# A minibinder against a DCD domain protein

The surface covered by this binder combined largely nonpolar strands with a neighboring helix and loops bearing charged side chains. It belonged to a DCD domain-containing protein from Aegilops tauschii subsp. strangulata.

Target sequence: VPRNKIDTPPTHHTNRQASSLAAGARTMRFQGPRCSFREDATDMAGAIFMSNSETRDHCFNTGVFGLPPEYGPFVANVKQGMPLFLFDYTFRKLYGVFEAASDGGMDISRTAFRSTGRTYPAQVCFNIVWKCRPLTEDEFFPAIEENYYISKKFYFDLSYQQVC

The 68-residue minibinder met this surface with two helices joined by a loop.

Starting sequence: MESPEELEERLERLQKRVEQMYKLIDLFAKRMVDEDPEELEKRIKQKPRMFRRIDDVLENFVEKILKQ

In silico complex, binder last:
């Protein structure tokens, strides 16, 4: 039964941890959904990328947002011209407004995060549309409140793949 | 081929995400008011470009529905 894999339809189902904060971390009815992984790019209006303080500085120095390799499918949905934002989870600040200067892809810049000692190959180039002081969480929370799935965590893509 | 109900659900989700996008953009625009009103005016003229991109997403989705 295709219940809980990428391709599964069902009922979403069984481990619907819709609002349970701790249950999101449990492996009970495992993430099974099938859901709408890799939805068509037309379903994605924009994206929030994530960073800590160190990688945030690298993003601005290189003009590249980057995520670990497992985010390749998410980043592949980013298309040139798409609105982007950057969340610094260390200070919980949201930076904007940016736009994608490239389609998302793997290893667009092999050097962008090299000095961090880690790899962030799921990347997109960006331009600064508006250079603004960042928003605090209290300021931006109402706009994306429905994306939160646990009290301090929210889905970072505005078309979050696979809520399921 | 998606059912009409499935297409309506996708459209509603997309519209909601576009609304969230506009809300975030509006918050950043208000943030800029305190920095430089003249620069803000210049940046607002650029905003139509970004709105056009978002509108293109909605138009492409609607166009896909109509071709079915």
């Amino acid at each position: 039964v295709p219940r809980n894999k990428i391709d599964t339809p069902p009922t979403h189902h069984t481990n619907r941890q819709a609002s349970s904060l701790a249950a999101g971390a449990r492996t009970m009815r495992f993430q099974g959904p099938r859901c709408s992984f890799r939805e068509d790019a037309t379903d994605m209006a924009g994206a929030i990328f994530m960073s800590n303080s160190e990688t945030r500085d690298h993003c601005f120095n290189t003009g590249v947002f980057g995520l670990p390799p497992e985010y390749g499918p998410f980043v592949a949905n980013v298309k040139q011209g798409m609105p982007l934002f950057l969340f610094d989870y260390t200070f919980r600040k949201l930076y904007g407004v940016f736009e994608a200067a490239s389609d998302g892809g793997m290893d667009i810049s092999r050097t962008a995060f090299r000095s961090t000692g880690r790899t962030y190959p799921a990347q997109v180039c960006f331009n600064i549309v508006w250079k603004c002081r960042p928003l605090t969480e209290d300021e931006f929370f109402p706009a994306i409140e429905e994306n939160y799935y646990i009290s301090k965590k929210f889905y970072f893509d505005l078309s979050y793949q696979q809520v399921c | 081929m998606e059912s009409p109900e499935e297409l309506e659900e996708r459209l509603e989700r997309l519209q909601k995400r576009v609304e969230q996008m506009y809300k975030l953009i509006d918050l950043f625009a208000k943030r800029m008011v305190d920095e430089d009103p003249e620069e803000l005016e210049k940046r607002i003229k650029q905003k139509p470009r970004m709105f056009r991109r978002i509108d293109d997403v909605l138009e492409n989705f609607v166009e896909k529905i109509l071709k079915q």

All structures and outcomes here came from computational prediction, and none from experiment. Each mutant was made from the best design so far and compared with it.

## The first helix and the target's strands

The binder replacement Phe28His was expected to reduce affinity greatly. Phe28, on the first helix, had nestled among the target's Phe85, Leu94, Tyr95, Gly96, Val97, Trp130, Cys132 and Leu135. With histidine, the binder could not be placed reliably. A polar ring probably suited this greasy pocket poorly, and phenylalanine was retained.

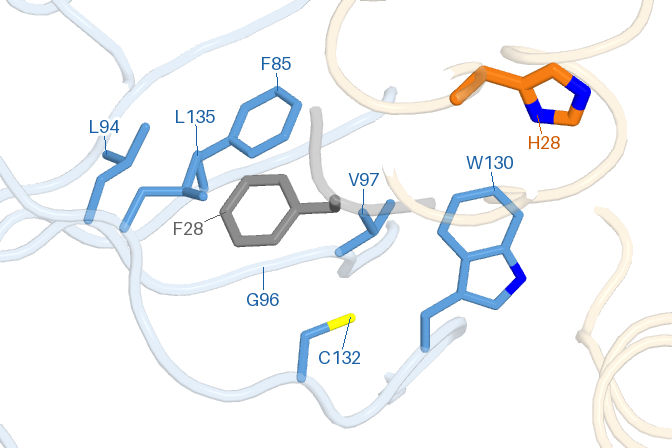
Phe28His is overlaid on the earlier pose, with the old side chain gray, the new one orange, and target residues including Phe85, Val97 and Trp130 blue. Dashes in these pictures mark polar contacts in a single prediction; the text counts only contacts that most of the models share.

Computed binding fell steeply with the first-helix pair Leu24Gly and Arg31Glu. Leu24 had rested against the target's Phe85, Ala143 and Ile144, while Arg31 had formed a salt bridge with target Glu139. The mutant had no dependable binding arrangement and was discarded. Glycine removes packing and tends to weaken helices, and glutamate might have repelled Glu139, so either could have been responsible.

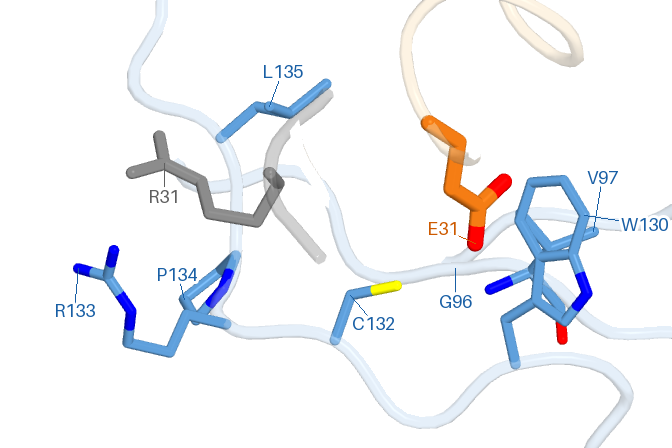
Arg31Glu is overlaid on the earlier pose near target Cys132, Arg133, Pro134 and Leu135.

## Both helices and the connecting loop

Together, Ala29Gln in the first helix and Arg53Tyr in the second were expected to enhance affinity greatly. Gln29 touched target Trp130, as alanine had. Arg53 had reached only Gly81 of the target, whereas Tyr53 spread across Lys79, Gly81, Met82 and Pro83. Binder Arg49 also gained a salt bridge to target Glu99. The ring's broader coverage was a plausible explanation, although neither replacement was tested alone. Both were carried forward.

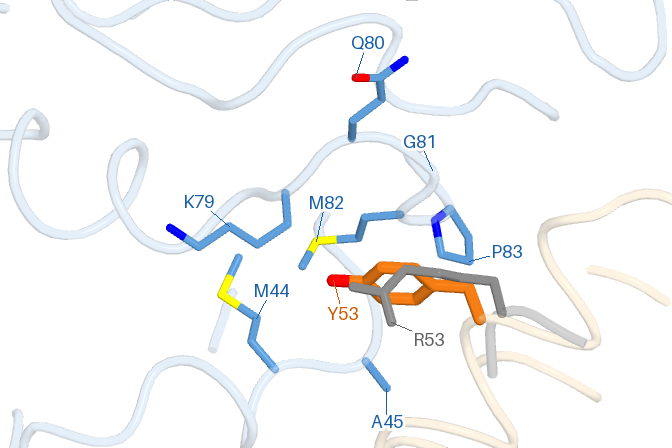
Arg53Tyr is shown with target Lys79, Gly81, Met82 and Pro83.

The mutant carrying Arg31Trp and Met32Trp, where the first helix entered the loop, was expected to hurt binding. Trp31 kept a backbone hydrogen bond to target Arg133 but lost arginine's contacts with target Leu135 and Glu139. Trp32 met target Trp130 just as methionine had, and the binder shifted. The extra bulk apparently found no new partners, and the pair was dropped.

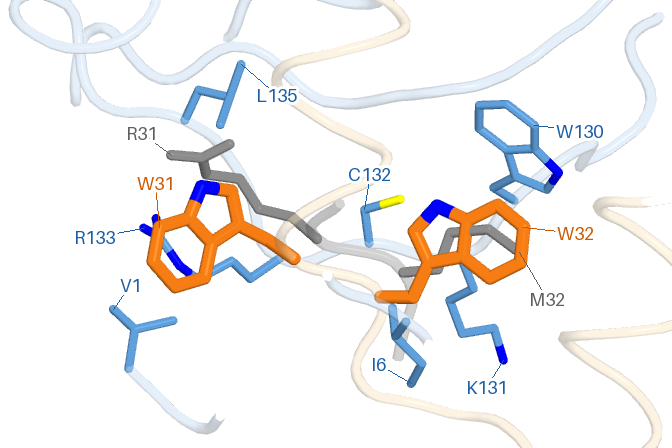
Arg31Trp and Met32Trp appear near target Trp130, Arg133 and Leu135, with the old binder overlaid on the new pose.

With Phe28Leu and Tyr53Lys, computed binding went down. Leu28 stayed in the pocket but no longer reached the target's Leu94 and Tyr95. Of the target residues that tyrosine had covered, Lys53 touched only Gly81. Packing thinned at both sites, so the loss could not be assigned to one, and neither replacement was kept.

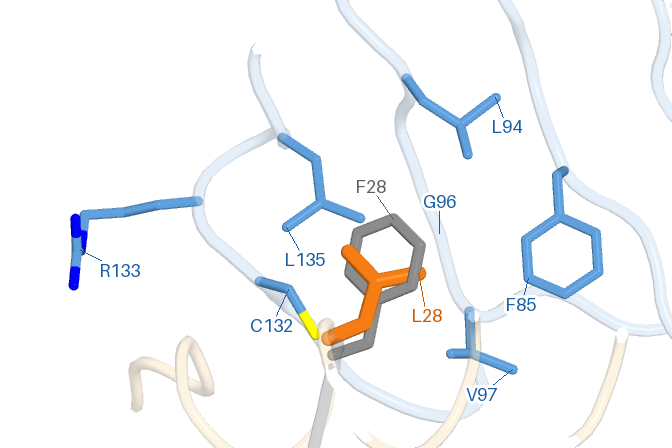
Phe28Leu is shown among target Phe85, Leu94, Val97 and Leu135.

Combining Phe28Met with Met32Ile was expected to help binding. Met28 reached all of phenylalanine's partners, including target Leu94 and Tyr95, and also touched target Trp130. Ile32 preserved the loop's contact with that tryptophan, against which binder Arg43 and Lys47 now settled too. A long, flexible, nonpolar chain may have fitted the pocket well, but its contribution was not separated from that of Ile32. This mutant became the best design so far.

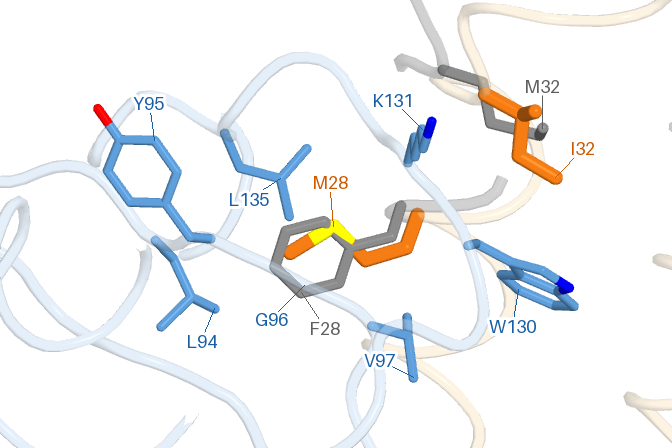
Phe28Met and Met32Ile are shown with target Leu94, Tyr95, Val97 and Trp130.

## The face of the second helix

Arg43Ile sent computed binding sharply down. Arginine had lain against target Trp130, and isoleucine touched both it and Val129. However, the binder shifted, and its loop residue Val33 lost a backbone hydrogen bond and packing with target Lys131. The branched side chain may have disturbed the seating of the loop despite adding local contact. Arg43 stayed.

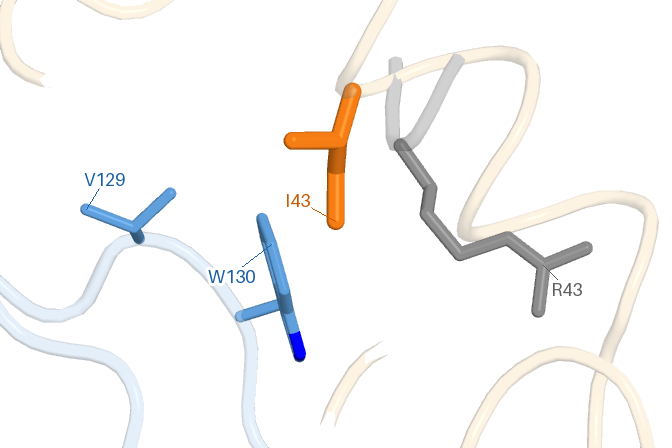
Arg43Ile is shown beside target Val129 and Trp130.

Arg49Phe left computed binding about the same. The salt bridge to target Glu99 gave way to contacts with target Thr8 and Pro10, and the binder moved. Either the new packing offset the loss or the salt bridge had contributed little. The replacement was not adopted.

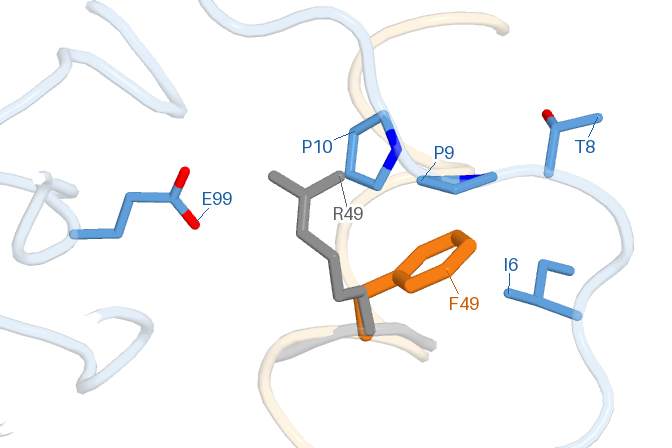
Arg49Phe is shown with target Thr8, Pro10 and Glu99.

Pairing Arg13Asn in the first helix with Arg43Ile was expected to hurt binding badly. Arg13 had only grazed target Ser159, and asparagine found no lasting partner. Ile43 again met target Val129 and Trp130, while binder Val33 again lost its hold on target Lys131. Because Arg43Ile alone had done similar damage, it was the likely cause. The pair was rejected.

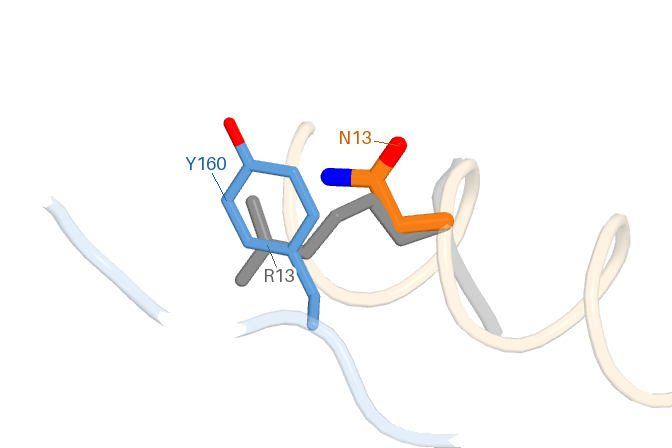
Arg13Asn appears near target Tyr160, with the old binder overlaid on the new pose.

## The center and edges of the first helix

Met28Val was expected to reduce affinity substantially. Valine still touched the target's Gly96, Val97, Trp130, Cys132 and Leu135, but fell short of Phe85, Leu94 and Tyr95. This single replacement suggested that the pocket required reach as well as nonpolar character, although valine's low preference for helices may also have mattered. Methionine remained.

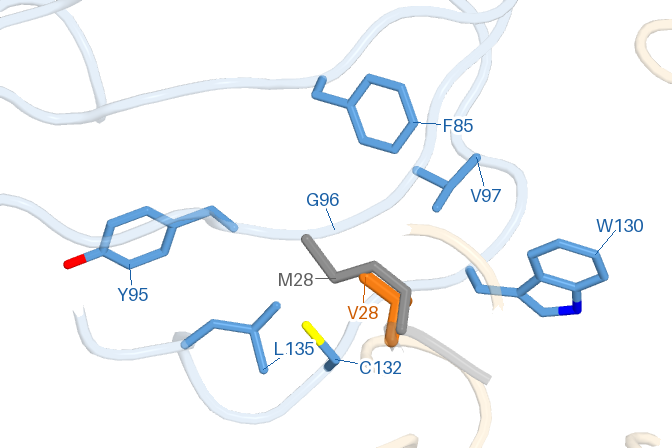
Met28Val is shown among target Phe85, Tyr95, Val97 and Trp130.

Computed binding was essentially unchanged by Lys23Arg. Arginine kept lysine's contact with target Ala143, adding a hydrogen bond to that residue's backbone and a salt bridge to target Glu146. Polar contacts at an interface edge compete with water, which might explain why they brought no clear gain. Lys23 was retained.

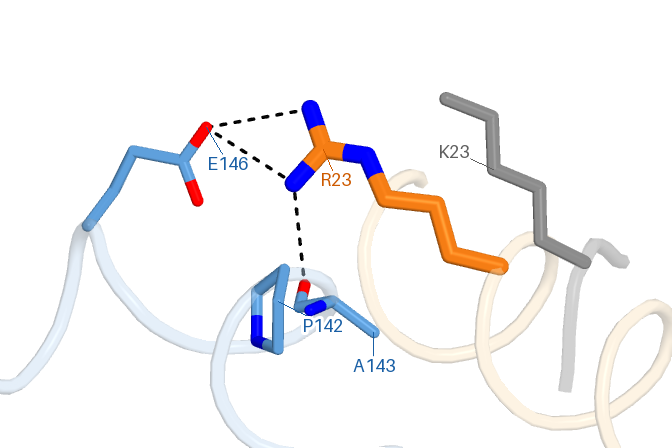
Lys23Arg is shown beside target Pro142, Ala143 and Glu146.

Arg31Asn was expected neither to help nor to hurt. Asparagine gave up the salt bridge to target Glu139, but it also removed a positive charge from beside target Arg133 and added a hydrogen bond to that residue. The backbone bond to Arg133 survived a shift in pose. These effects may have balanced, and the design kept arginine.

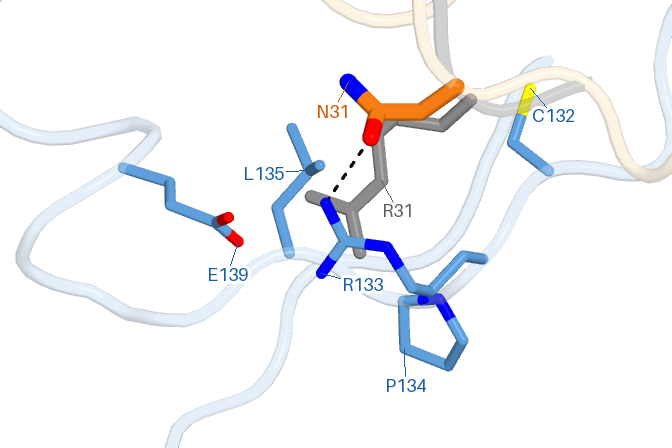
Arg31Asn is shown with target Arg133, Leu135 and Glu139.

For the mutant with Met21Lys and Ile32Val, computed binding went far down. Met21 had pressed against the target's Gly46, Pro83 and Phe85, whereas lysine met only Ala45 and Gly46. Val32 still touched target Trp130, although binder Arg43 and Lys47 lost their packing there. A charge on a nonpolar patch was a likely penalty, but the smaller loop residue could have contributed. Neither was carried forward.

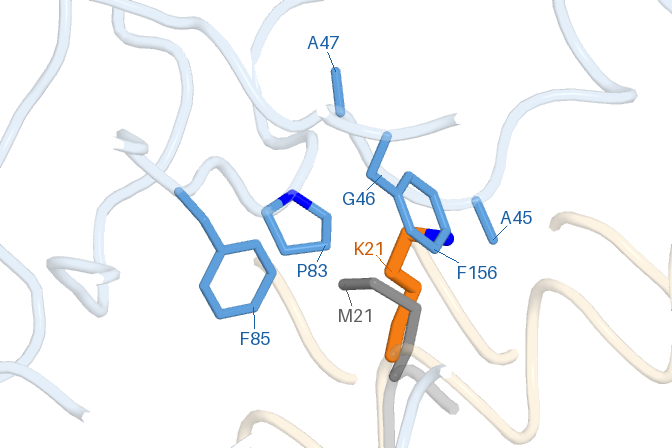
Met21Lys is shown with target Ala45, Gly46, Pro83 and Phe85.

Glu9Asp made no appreciable difference to predicted affinity. Neither side chain, early in the first helix, held a persistent contact with the target, so shortening it while keeping the charge presumably mattered little. Glu9 stayed.

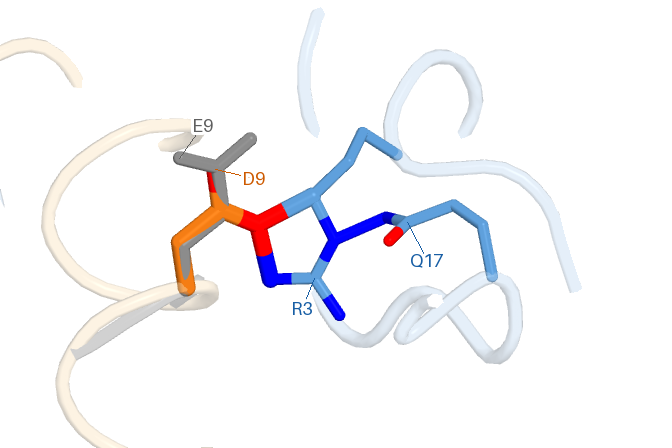
Glu9Asp appears with target Arg3 and Gln17, with the old binder overlaid on the new pose.

Computed binding held level when Arg13Asn was combined with Lys47Arg in the second helix. Position 13 lost its glancing contact with target Ser159, and Arg47 lay against target Trp130 as lysine had, although the pose shifted. Neither was adopted, but this tolerance supported blaming Arg43Ile in the earlier mutant that included Arg13Asn.

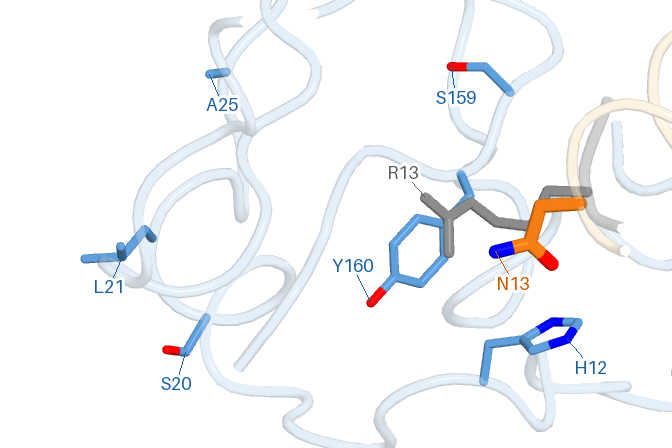
Arg13Asn is shown with target residues including Ser159 and Tyr160.

Arg10Phe with Arg31Gln was expected to leave affinity much as it was. Phe10 lost the salt bridge to target Asp43 and found no stable substitute. Gln31 lost the one to target Glu139, but gained a hydrogen bond to target Arg133 while keeping the backbone bond there. The binder shifted, and neither salt bridge appeared essential. The best design so far was unchanged.

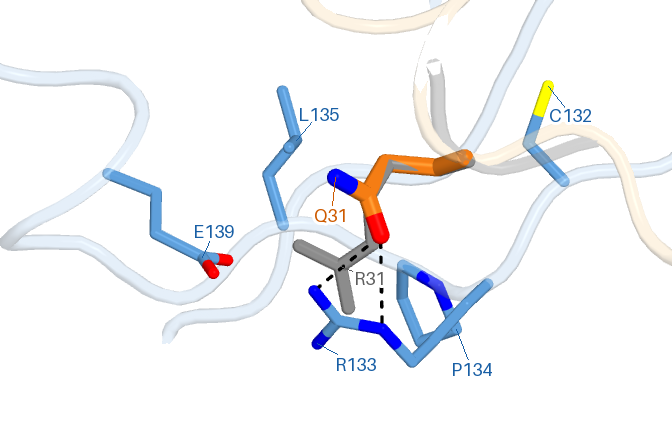
Arg31Gln is shown beside target Arg133, Leu135 and Glu139.

## Where both helices met the strands

Gln46Leu, in the second helix, was expected to enhance affinity. Both side chains touched target Val129, but leucine offered that nonpolar residue a hydrocarbon surface in place of an amide, probably a better match. Nearby, binder Val33 traded packing with target Lys131 for Cys132. Leu46 was carried forward.

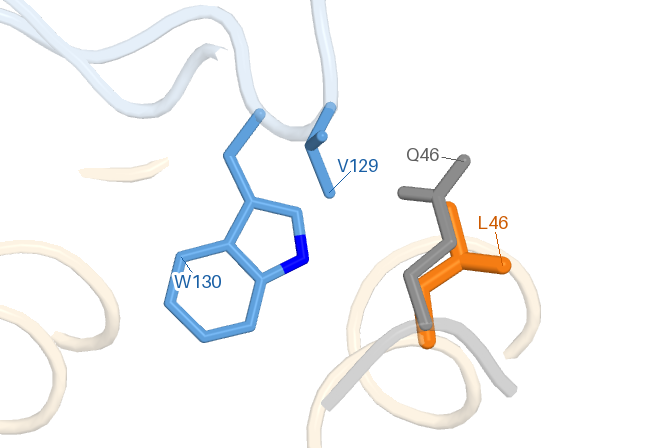
Gln46Leu appears beside target Val129 and Trp130, with the old binder overlaid on the new pose.

Met28His together with Ile54Leu lowered computed binding. His28 kept most pocket contacts and formed hydrogen bonds to the backbone of target Leu94 and Gly96, but lost Trp130. On the second helix, Leu54 retained target Pro83 and added Ala45. The binder shifted, and its Leu46 left target Val129. The hydrogen bonds may not have repaid the cost of burying a polar ring, consistent with Phe28His, though the two replacements were not separated here. Both were set aside.

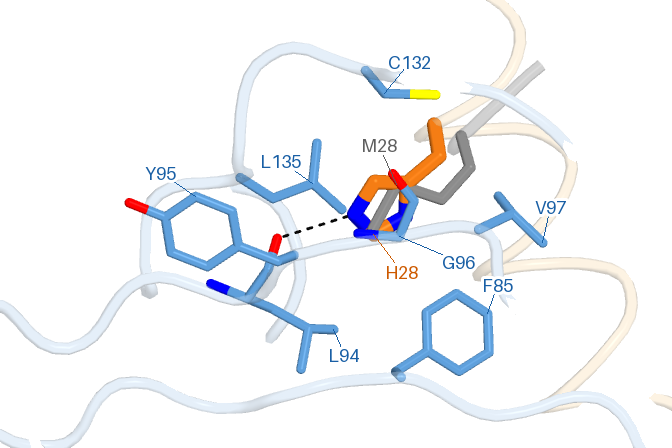
Met28His is shown among target Phe85, Leu94, Gly96 and Val97.

## The interface as a whole

The best design overall carried Phe28Met, Ala29Gln, Met32Ile, Gln46Leu and Arg53Tyr. Its computed binding was far above that of the starting design, and its interface was predicted with confidence.

Final sequence: MESPEELEERLERLQKRVEQMYKLIDLMQKRIVDEDPEELEKRIKLKPRMFRYIDDVLENFVEKILKQ

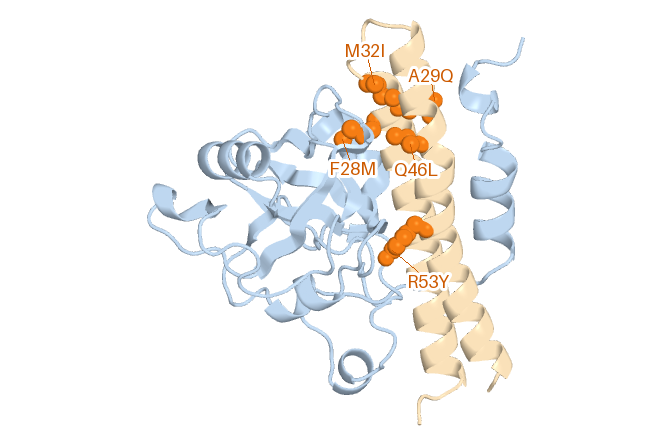
The final complex is shown with the target pale blue, the binder pale orange and the side chains that differ from the start as orange spheres.

The predictions favored a nonpolar core built from binder Met21, Leu24 and Met28 around target Phe85. The evidence was clearest at position 28, where methionine or phenylalanine reached target Leu94 and Tyr95; positions 21 and 24 were changed only in double mutants. On the second helix, the favored designs had arginine at 43 beside target Trp130, leucine at 46 against target Val129, and tyrosine at 53 across target Gly81 to Pro83. Tyr53 arrived with Gln29, and Met28 with Ile32, so those gains belonged to the pairs.

The predictions also favored preserving the backbone hydrogen bonds from binder positions 31 and 33 to target Arg133 and Lys131. Arginine, asparagine and glutamine all served at 31, and peripheral salt bridges came and went with little computed effect. The changes to avoid, by these predictions, were polar, charged or shortened side chains in the core, paired tryptophans at 31 and 32, and isoleucine at 43.